# Antibody contacts on the small subunit of molybdopterin synthase

A surface that mixes acidic and basic side chains with a few leucines poses a chemical problem: a binder must cover the nonpolar parts while compensating any charges it shields from water. Here that surface belonged to the molybdopterin synthase small subunit from unclassified Candidatus Bathyarchaeota, and the binder was an antibody Fv.

Target sequence: MFDLRVKVKAYATIRDAIGASVEVRLHEGASVKDLLNELTRSHGKSSSERVLDQSGGLLPYVKLLVNGRDIDLLNRLETKLKDGDEVALFPPVGGG

Starting Fv: VH: EVQLAESGGGLVQPGGSLRLSCAASGFTFSSYDMHWVRQVTGNGLEWVSTIFSGGITFYSDSVKGRFTVSRENAKNALFLQINGLRAGDTAVYYCAREVEGSPTYIDLWGRGTLVTVSS VL: DIQMTQSPSSLSASLGDRVTITCRASQTVRSYLNWYQQKPGKAPKLLIYGASNLHIGVPSRFSGSGSGTDFTLTISSLQPEDFATYYCQQLYWIWSRTFGQGTRLEIK

The predicted pose of the binder on its target:
């Protein structure tokens, strides 16, 4: 079975939880949802409080880009990933 | 001695509520992820809810919006608030400890507490 | 959630028989699958974790195999204490822990 390798770049408070850049291995056919699952499993479960809601979905205002494109313009959490994809995670942008 | 002990079950009317408790002893409760799992008499196990050591919670689709899991680490206690009870919620409710492994697994279960929803 | 379907729902077998129980996931769970044994009136007990790893103290007649969506629990030679109900459990999602519906193993 071939594993995908996805680069994840994290910013601000999410970077504090998972580091600035990490590589995640995923199964063939994996989606953004699978990526979030693996990030939480491999970087401590407390990291999910900055990224995930109680159903494994993305918290409001957290932005996730796949190769520079917001998943809101794709299939959101069901967006399929490919080997070598880059994913960027940004925390909520508030009055700041 | 390492153990889990559930309490708070009983007979309740449809639409009613109960608060289940689980007392942990003999281990560092605050370090472990905990689960509630239920079992209808003569039927299989059904995962209900998870609470991580850090307090993050998850629920099965069948109980979302009605059940709330919580923990008080200082008291070595796990809780499940069960609201809007239906006949289908009648079951023995177990609390369970998950331990690290590759992957994790449940290594400790309580004896269970029975919740009966009258018709 | 990931649906876990066990087969058969029940079976009868004689002492010394080789028994095979299967578990099928509705999507890949990779190797994030555990097997539990439960006797009447008792809490479940872990047998196999990670599809194939025998938990400490579990007899070597128990073995597990599979990955992805199809998994098998095998008892190579049934003993009297093995008559019980067996459950698989997926833990692929950190946010869920789905059990199969169970396989009841009875004396023939």
């Amino acid at each position: 079975m071939f594993d995908l390798r996805v680069k994840v770049k994290a910013y601000a408070t999410i970077r504090d939880a998972i580091g600035a850049s990490v590589e995640v291995r995923l199964h063939e056919g994996a989606s953004v949802k699978d990526l979030l699952n693996e990030l939480t499993r491999s970087h401590g479960k407390s990291s999910s409080e900055r990224v995930l809601d109680q159903s494994g979905g993305l918290l409001p205002y957290v932005k996730l880009l796949v190769n520079g494109r917001d998943i809101d313009l794709l299939n959101r959490l069901e967006t399929k990933l490919k080997d070598g994809d880059e994913v960027a995670l940004f925390p909520p942008v508030g009055g700041g | 001695e390492v153990q889990l002990a559930e309490s708070g079950g009983g007979l309740v009317q449809p639409g009613g509520s109960l608060r289940l408790s689980c007392a942990a002893s003999g281990f560092t409760f605050s370090s472990y992820d905990m689960h509630w799992v239920r079992q209808v008499t003569g039927n299989g196990l059904e995962w209900v809810s998870t609470i991580f050591s850090g307090g993050i919670t998850f629920y099965s689709d069948s109980v979302k919006g009605r059940f709330t899991v919580s923990r008080e680490n200082a008291k070595n206690a796990l809780f499940l608030q069960i609201n809007g009870l239906r006949a289908g919620d009648t079951a023995v409710y177990y609390c369970a400890r998950e331990v690290e492994g590759s992957p994790t697994y449940i290594d400790l279960w309580g004896r269970g507490t029975l919740v009966t929803v009258s018709s | 959630d990931i649906q876990m379907t066990q087969s058969p729902s029940s079976l009868s077998a004689s002492l010394g028989d080789r028994v095979t129980i299967t578990c099928r996931a509705s999507q890949t769970v990779r190797s994030y699958l555990n097997w539990y044994q439960q006797k009447p009136g008792k809490a479940p007990k872990l047998l196999i974790y990670g599809a194939s790893n025998l938990h400490i103290g579990v007899p070597s007649r128990f073995s597990g195999s599979g990955s992805g969506t199809d998994f098998t629990l095998t008892i190579s030679s049934l003993q009297p204490e093995d008559f019980a109900t067996y459950y698989c459990q997926q833990l692929y999602w950190i946010w869920s822990r789905t059990f199969g519906q169970g396989t009841r193993l009875e004396i023939k």

All structures and binding outcomes were predicted by computer, and none was measured. Antibody residues are labelled heavy or light and numbered sequentially along each chain; all others belong to the target. Each round tested one or more swaps against the parent, the best design up to that point.

## CDR-H2 and the light-chain loops

In round 1, putting heavy T57P/light L91N into the binder raised predicted affinity. In CDR-H2, proline gave up threonine's hydrogen bond to target Gln54, keeping only faint contact. In CDR-L3, asparagine grazed Arg41, as leucine had. The contacts did not explain the gain, and both swaps were carried forward.

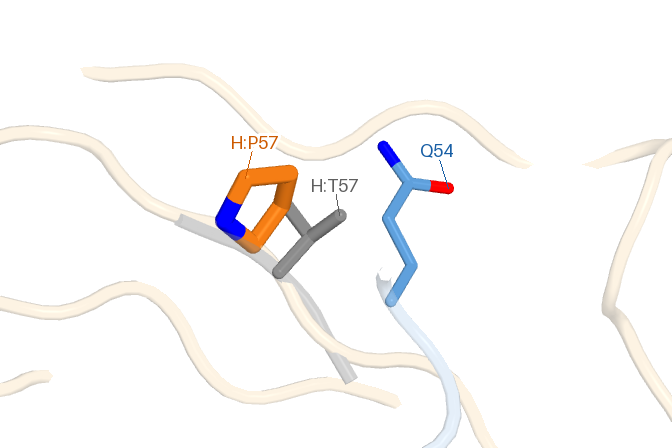
Heavy T57P beside target Gln54, with the old side chain gray, the new one orange and target residues blue. Throughout, dashed lines are the polar contacts of just the one model drawn; a bond that most other predictions lack is treated as absent in the text.

Under light Y32Q in round 2, predicted affinity went down sharply. This CDR-L1 tyrosine had rested against target Arg41. The glutamine variant could not be placed reliably, leaving the cause unsettled.

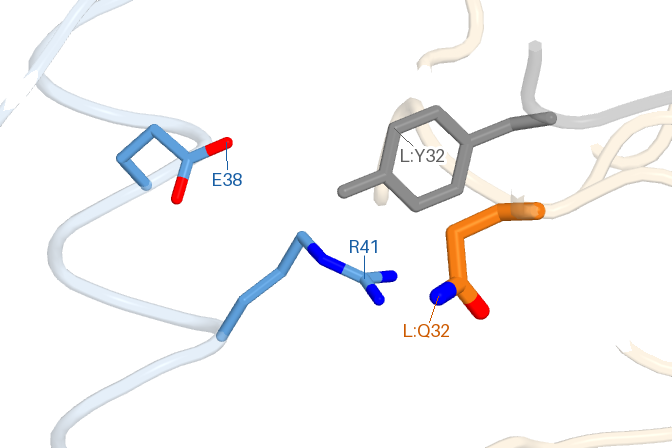
Light Y32Q with target Glu38 and Arg41.

After heavy F58L/light I94M in round 3, the binder was predicted to hold far more loosely than the parent. Methionine preserved isoleucine's backbone hydrogen bond to target Asn37 and its packing against Thr40 and Arg41. Leucine only brushed Thr40 and Gln54, whereas phenylalanine had lain against Gln54. Lost ring packing may have mattered, but neither swap was isolated.

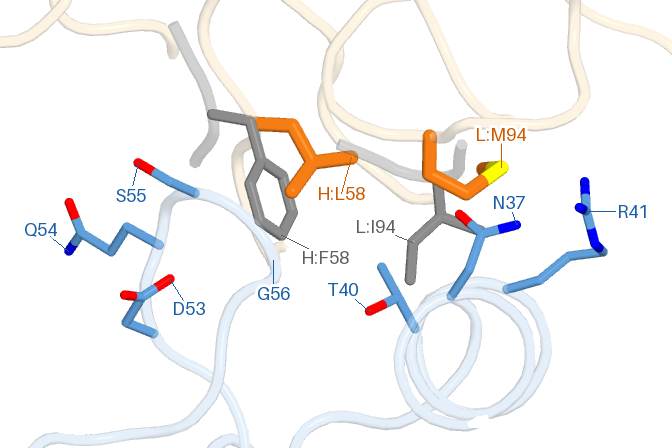
Light I94M and heavy F58L with target Asn37, Thr40, Arg41 and Gln54.

When heavy Y59H entered CDR-H2 in round 4, predicted affinity held about level. Histidine made less contact with target Gln54 than tyrosine had, suggesting that this packing contributed little. The parent was kept.

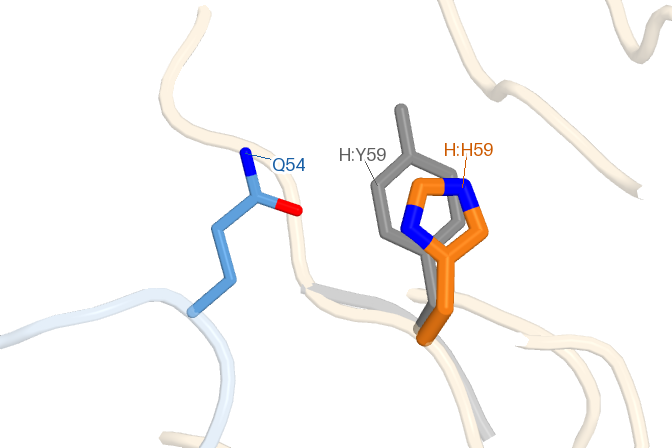
Heavy Y59H beside target Gln54.

Under light W93D in round 5, predicted affinity went down. The CDR-L3 tryptophan had covered target Lys33, Asp34 and Asn37; aspartate met only Asn37, with a hydrogen bond. The pose shifted, adding CDR-H2 contacts with Lys45, Glu49 and Leu52 but breaking others, including light Tyr92's bond to Asp34. A carboxylate may have been unwelcome near the acidic Asp34 and Glu38.

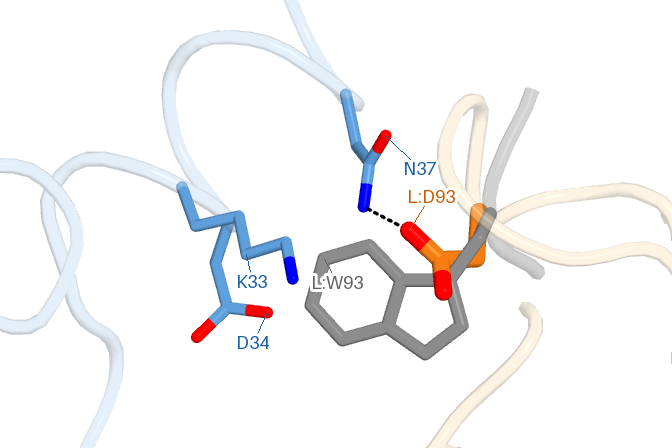
Light W93D with target Lys33, Asp34 and Asn37.

After heavy D33R/light Y92F in round 6, the modelled hold was far looser, with no dependable pose. Heavy Asp33 in CDR-H1 had formed a salt bridge with target Lys45, which arginine would be expected to repel. Phenylalanine lacked the hydroxyl available to light Tyr92 for bonding to Asp34. Either change could have been responsible.

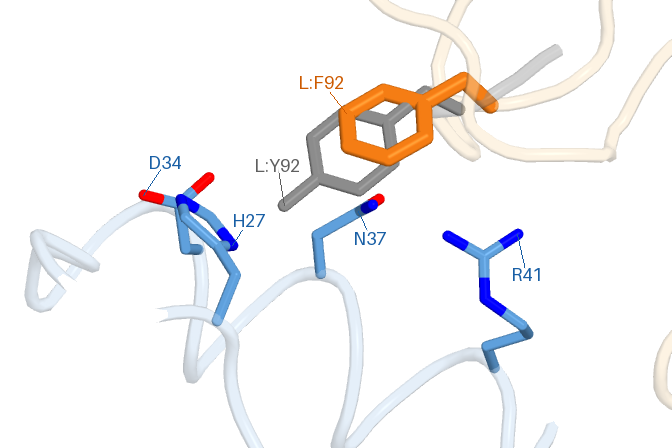
Light Y92F with target His27, Asp34, Asn37 and Arg41.

Putting in heavy P57L/light Y32L in round 7 lowered predicted affinity. The heavy-chain leucine skimmed target Gln54 and Ser55, and the light-chain leucine still lay against Arg41. Light Gln27 gained a hydrogen bond to Asp34, but heavy Phe58 left Gln54, and heavy Lys64 and light Trp95 left Ser55. The cost may have arisen from these indirect losses.

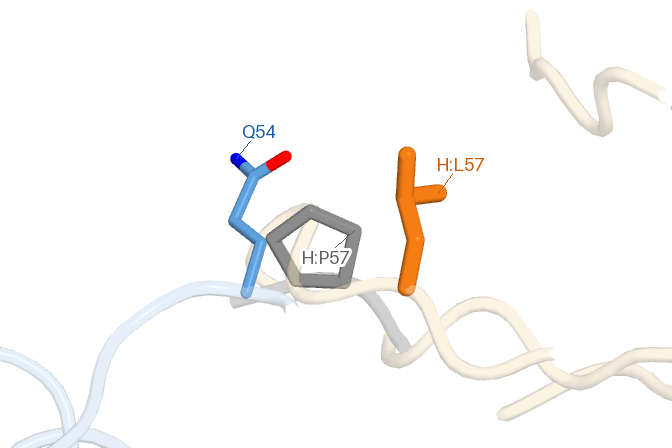
Heavy P57L beside target Gln54.

## Aromatic residues of CDR-H2 and CDR-L3

Under heavy F52Y in round 8, predicted affinity dropped steeply, and no reliable pose emerged. Phenylalanine had lain against target Lys45. Tyrosine adds only a hydroxyl, so the site may have lacked room or a polar partner for it.

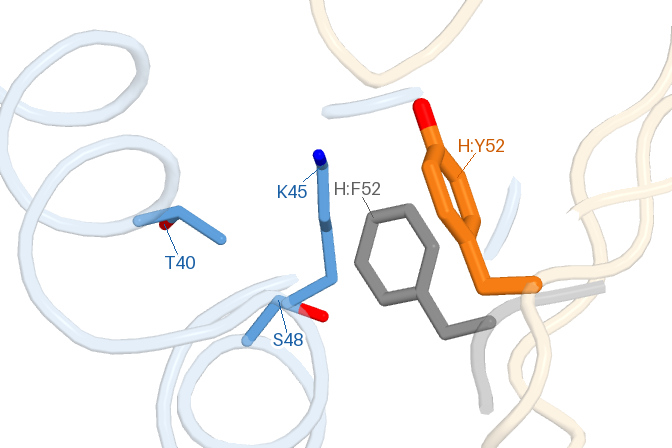
Heavy F52Y with target Thr40, Lys45 and Ser48.

After light Y92A in round 9, the binder was predicted to hold much more loosely and could not be positioned with confidence. Tyrosine had bonded to target Asp34 and, through backbone hydrogen bonds, to Asn37 and Arg41. Alanine retains the backbone groups, so the side chain probably helped anchor the loop.

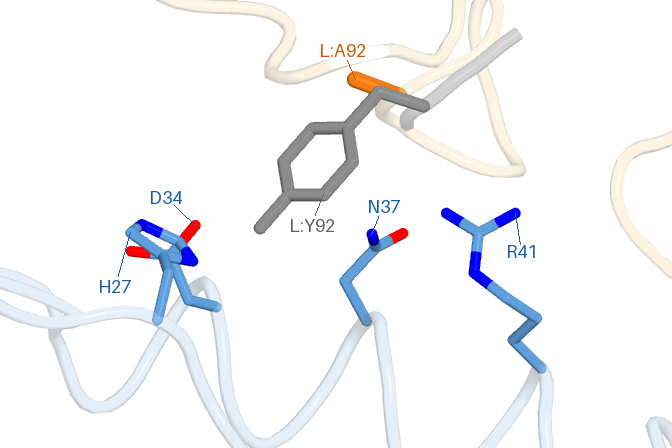
Light Y92A laid onto the earlier design's pose, with target His27, Asp34, Asn37 and Arg41.

With heavy F58L/light Y92G in round 10, predicted affinity fell heavily, and the pose was uncertain. The pair removed both the ring against target Gln54 and the tyrosine bonded to Asp34. Glycine may also have loosened CDR-L3, although the effects were inseparable.

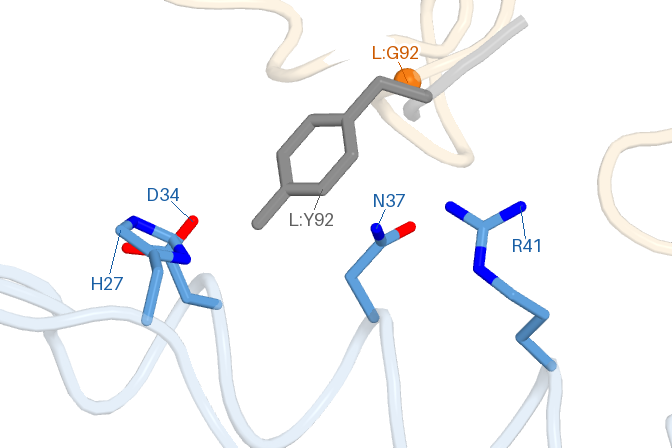
Light Y92G laid onto the earlier design's pose, with target His27, Asp34, Asn37 and Arg41.

Under heavy F52L/light Y92D in round 11, predicted affinity went far down, again without a credible pose. Leucine replaced the ring against target Lys45, while aspartate put a negative charge where tyrosine had bonded to Asp34. Both poorer packing and repulsion were plausible.

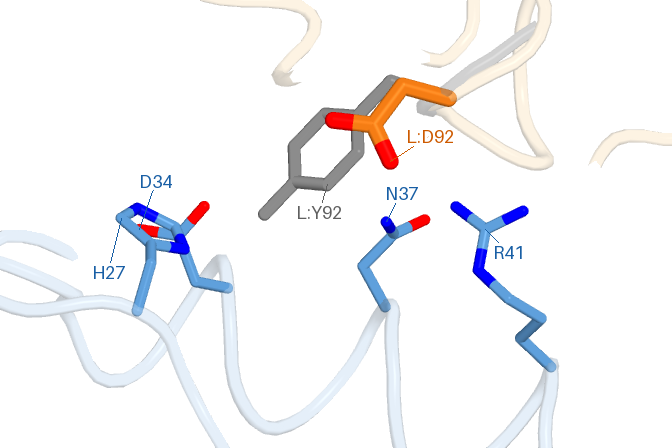
Light Y92D laid onto the earlier design's pose, with target His27, Asp34, Asn37 and Arg41.

After light W93N in round 12, the binder was predicted to hold more tightly than the parent. Asparagine surrendered tryptophan's packing against target Lys33, Asp34 and Asn37, only grazing Asn37 and Arg41. The pose shifted: heavy Ser53 bonded to Lys45 and heavy Ile56 reached Leu52 and Asp53, while bonds to Asp34 and Ser55 and heavy Phe58's contact with Gln54 were lost. Aspartate had caused similar changes, suggesting that a smaller side chain helped here provided it was neutral. The swap was carried forward.

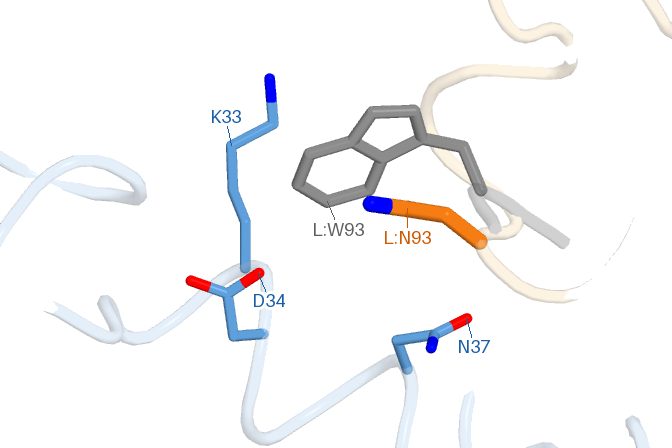
Light W93N with target Lys33, Asp34 and Asn37.

## CDR-H2 and CDR-L1 along the target's helices

When heavy F58V/light R30T went in for round 13, predicted affinity fell sharply, leaving no trustworthy pose. Heavy Phe58 had by then settled against target Leu52, and light Arg30 formed a salt bridge with Glu38. Valine offered less nonpolar surface and threonine no charge; either loss could have mattered.

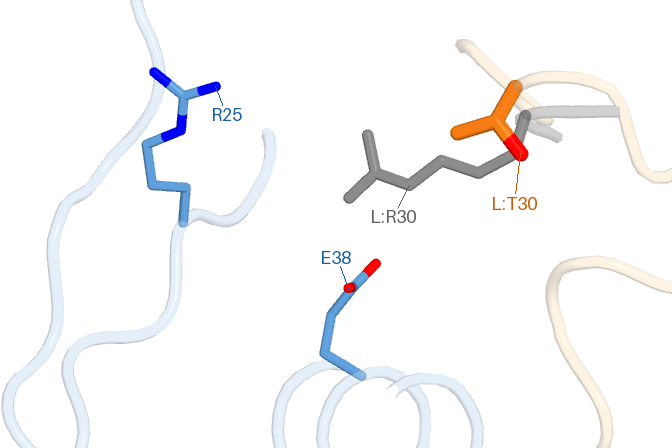
Light R30T laid onto the earlier design's pose, with target Arg25 and Glu38.

Under heavy I56L in round 14, predicted affinity went up. Leucine kept isoleucine's contacts with target Glu49 and Leu52 and exchanged Asp53 for Ser48. Heavy Gly55 gained a backbone hydrogen bond to Gln54, although light Trp95 lost Leu77. Moving the branch point away from the backbone apparently improved the fit, and this became the parent.

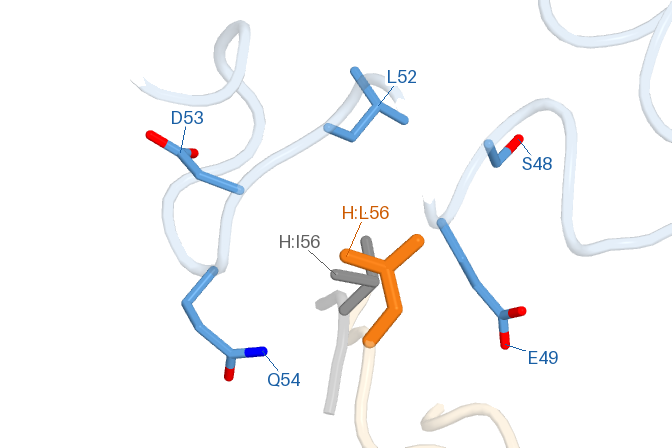
Heavy I56L with target Ser48, Glu49, Leu52, Asp53 and Gln54.

After heavy L56G in round 15, the predicted hold was far looser, and the binder had no dependable placement. Glycine removed the side chain lying against target Ser48, Glu49 and Leu52, which suggested that this packing was important.

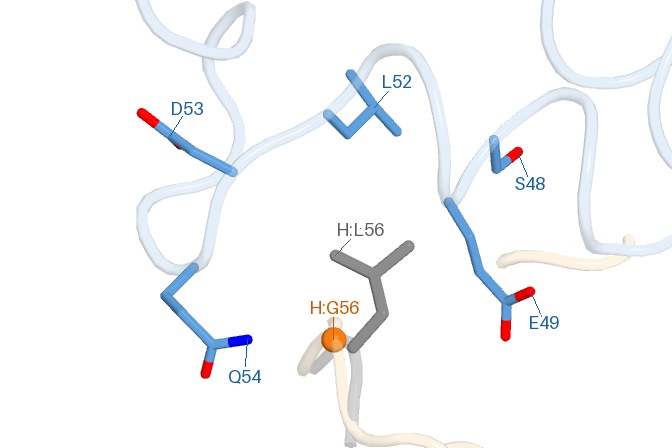
Heavy L56G laid onto the earlier design's pose, with target Ser48, Glu49, Leu52, Asp53 and Gln54.

Putting in light Y32S/N91D in round 16 greatly reduced predicted affinity. Serine replaced tyrosine's packing against target Arg41 with a hydrogen bond, but light residues 91 and 92 both lost their backbone bonds to that arginine. Light Arg30 also drew near its like charge. Aspartate formed no salt bridge, and new packing against Phe2 and Leu77 apparently did not compensate.

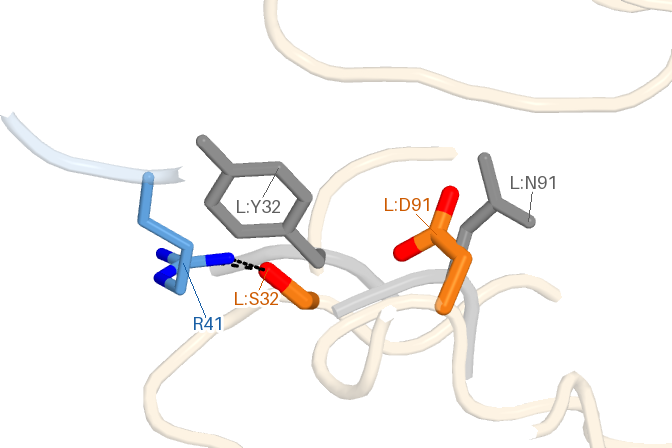
Light Y32S/N91D beside target Arg41.

Under heavy S53V/L56F in round 17, predicted affinity went down steeply, with no reliable pose. Valine could not reproduce serine's side-chain hydrogen bonding to target Lys45, and phenylalanine may have crowded Ser48, Glu49 and Leu52. Their contributions were unresolved.

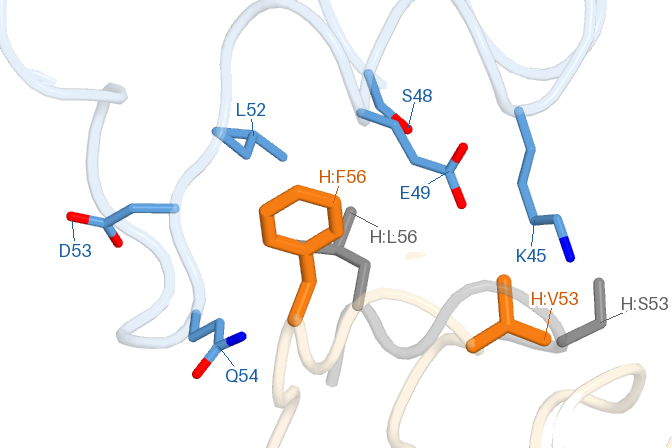
Heavy S53V/L56F with target Lys45, Ser48, Glu49 and Leu52.

After heavy S53N/light Y32P in round 18, the binder was predicted to hold more tightly than the parent. Asparagine preserved the hydrogen bond to target Lys45. Proline abandoned tyrosine's contact with Arg41 and found no steady partner, but light Thr28 and Arg30 met Phe2, and Arg30 bonded to the Arg25 backbone. Proline may have reshaped CDR-L1, though neither swap could be credited alone. Both were kept.

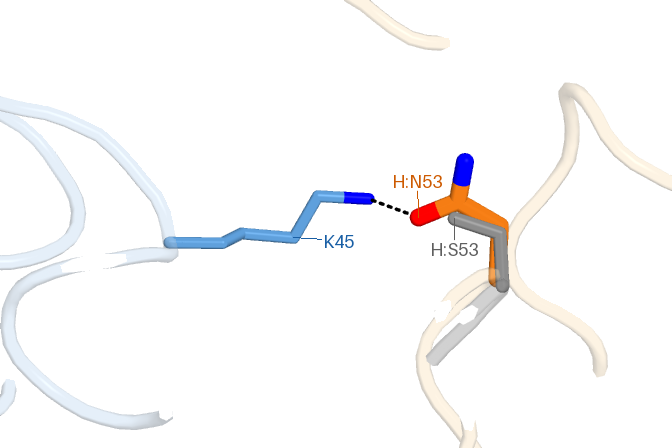
Heavy S53N beside target Lys45.

## The assembled interface

The best design carried heavy S53N/I56L/T57P and light Y32P/L91N/W93N. Its interface was modelled confidently, and its predicted binding far exceeded that of the starting Fv.

Final Fv: VH: EVQLAESGGGLVQPGGSLRLSCAASGFTFSSYDMHWVRQVTGNGLEWVSTIFNGGLPFYSDSVKGRFTVSRENAKNALFLQINGLRAGDTAVYYCAREVEGSPTYIDLWGRGTLVTVSS VL: DIQMTQSPSSLSASLGDRVTITCRASQTVRSPLNWYQQKPGKAPKLLIYGASNLHIGVPSRFSGSGSGTDFTLTISSLQPEDFATYYCQQNYNIWSRTFGQGTRLEIK

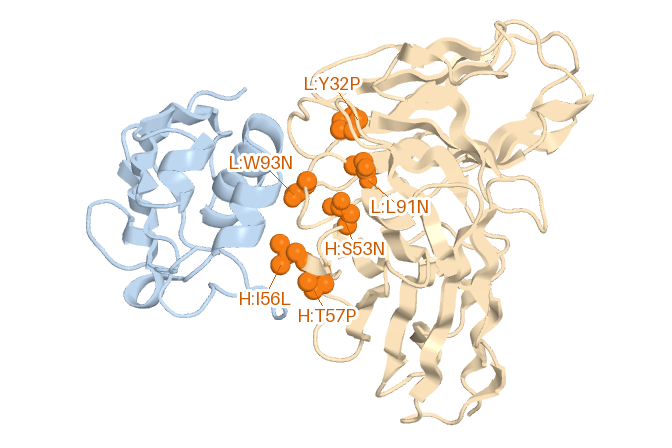
The final complex, with the target pale blue, the binder pale orange and side chains differing from the start as orange spheres.

Around target Lys45, the predictions favored an acid at heavy 33, phenylalanine at heavy 52 and a small hydrogen-bonding residue at heavy 53. Target Leu52 was best served by leucine at heavy 56 and phenylalanine at heavy 58. Of these preferences, only those at 52 and 56 were tested by single swaps.

Along the helix bearing Asn37, Glu38 and Arg41, the favored arrangement kept light Tyr92 and Arg30 against Glu38, backbone bonds from light 91, 92 and 94, and a small neutral residue at light 93. Light Trp95, never varied, covered Lys33, Leu36, Leu52 and Leu77. Light 32 needed no ring when proline accompanied heavy Asn53, although glutamine alone fared badly.

The predictions argued against a hydroxyl on heavy Phe52, stripping the side chain from heavy 56 or light 92, and introducing aspartate into light 91–93, though aspartate was isolated only at 93.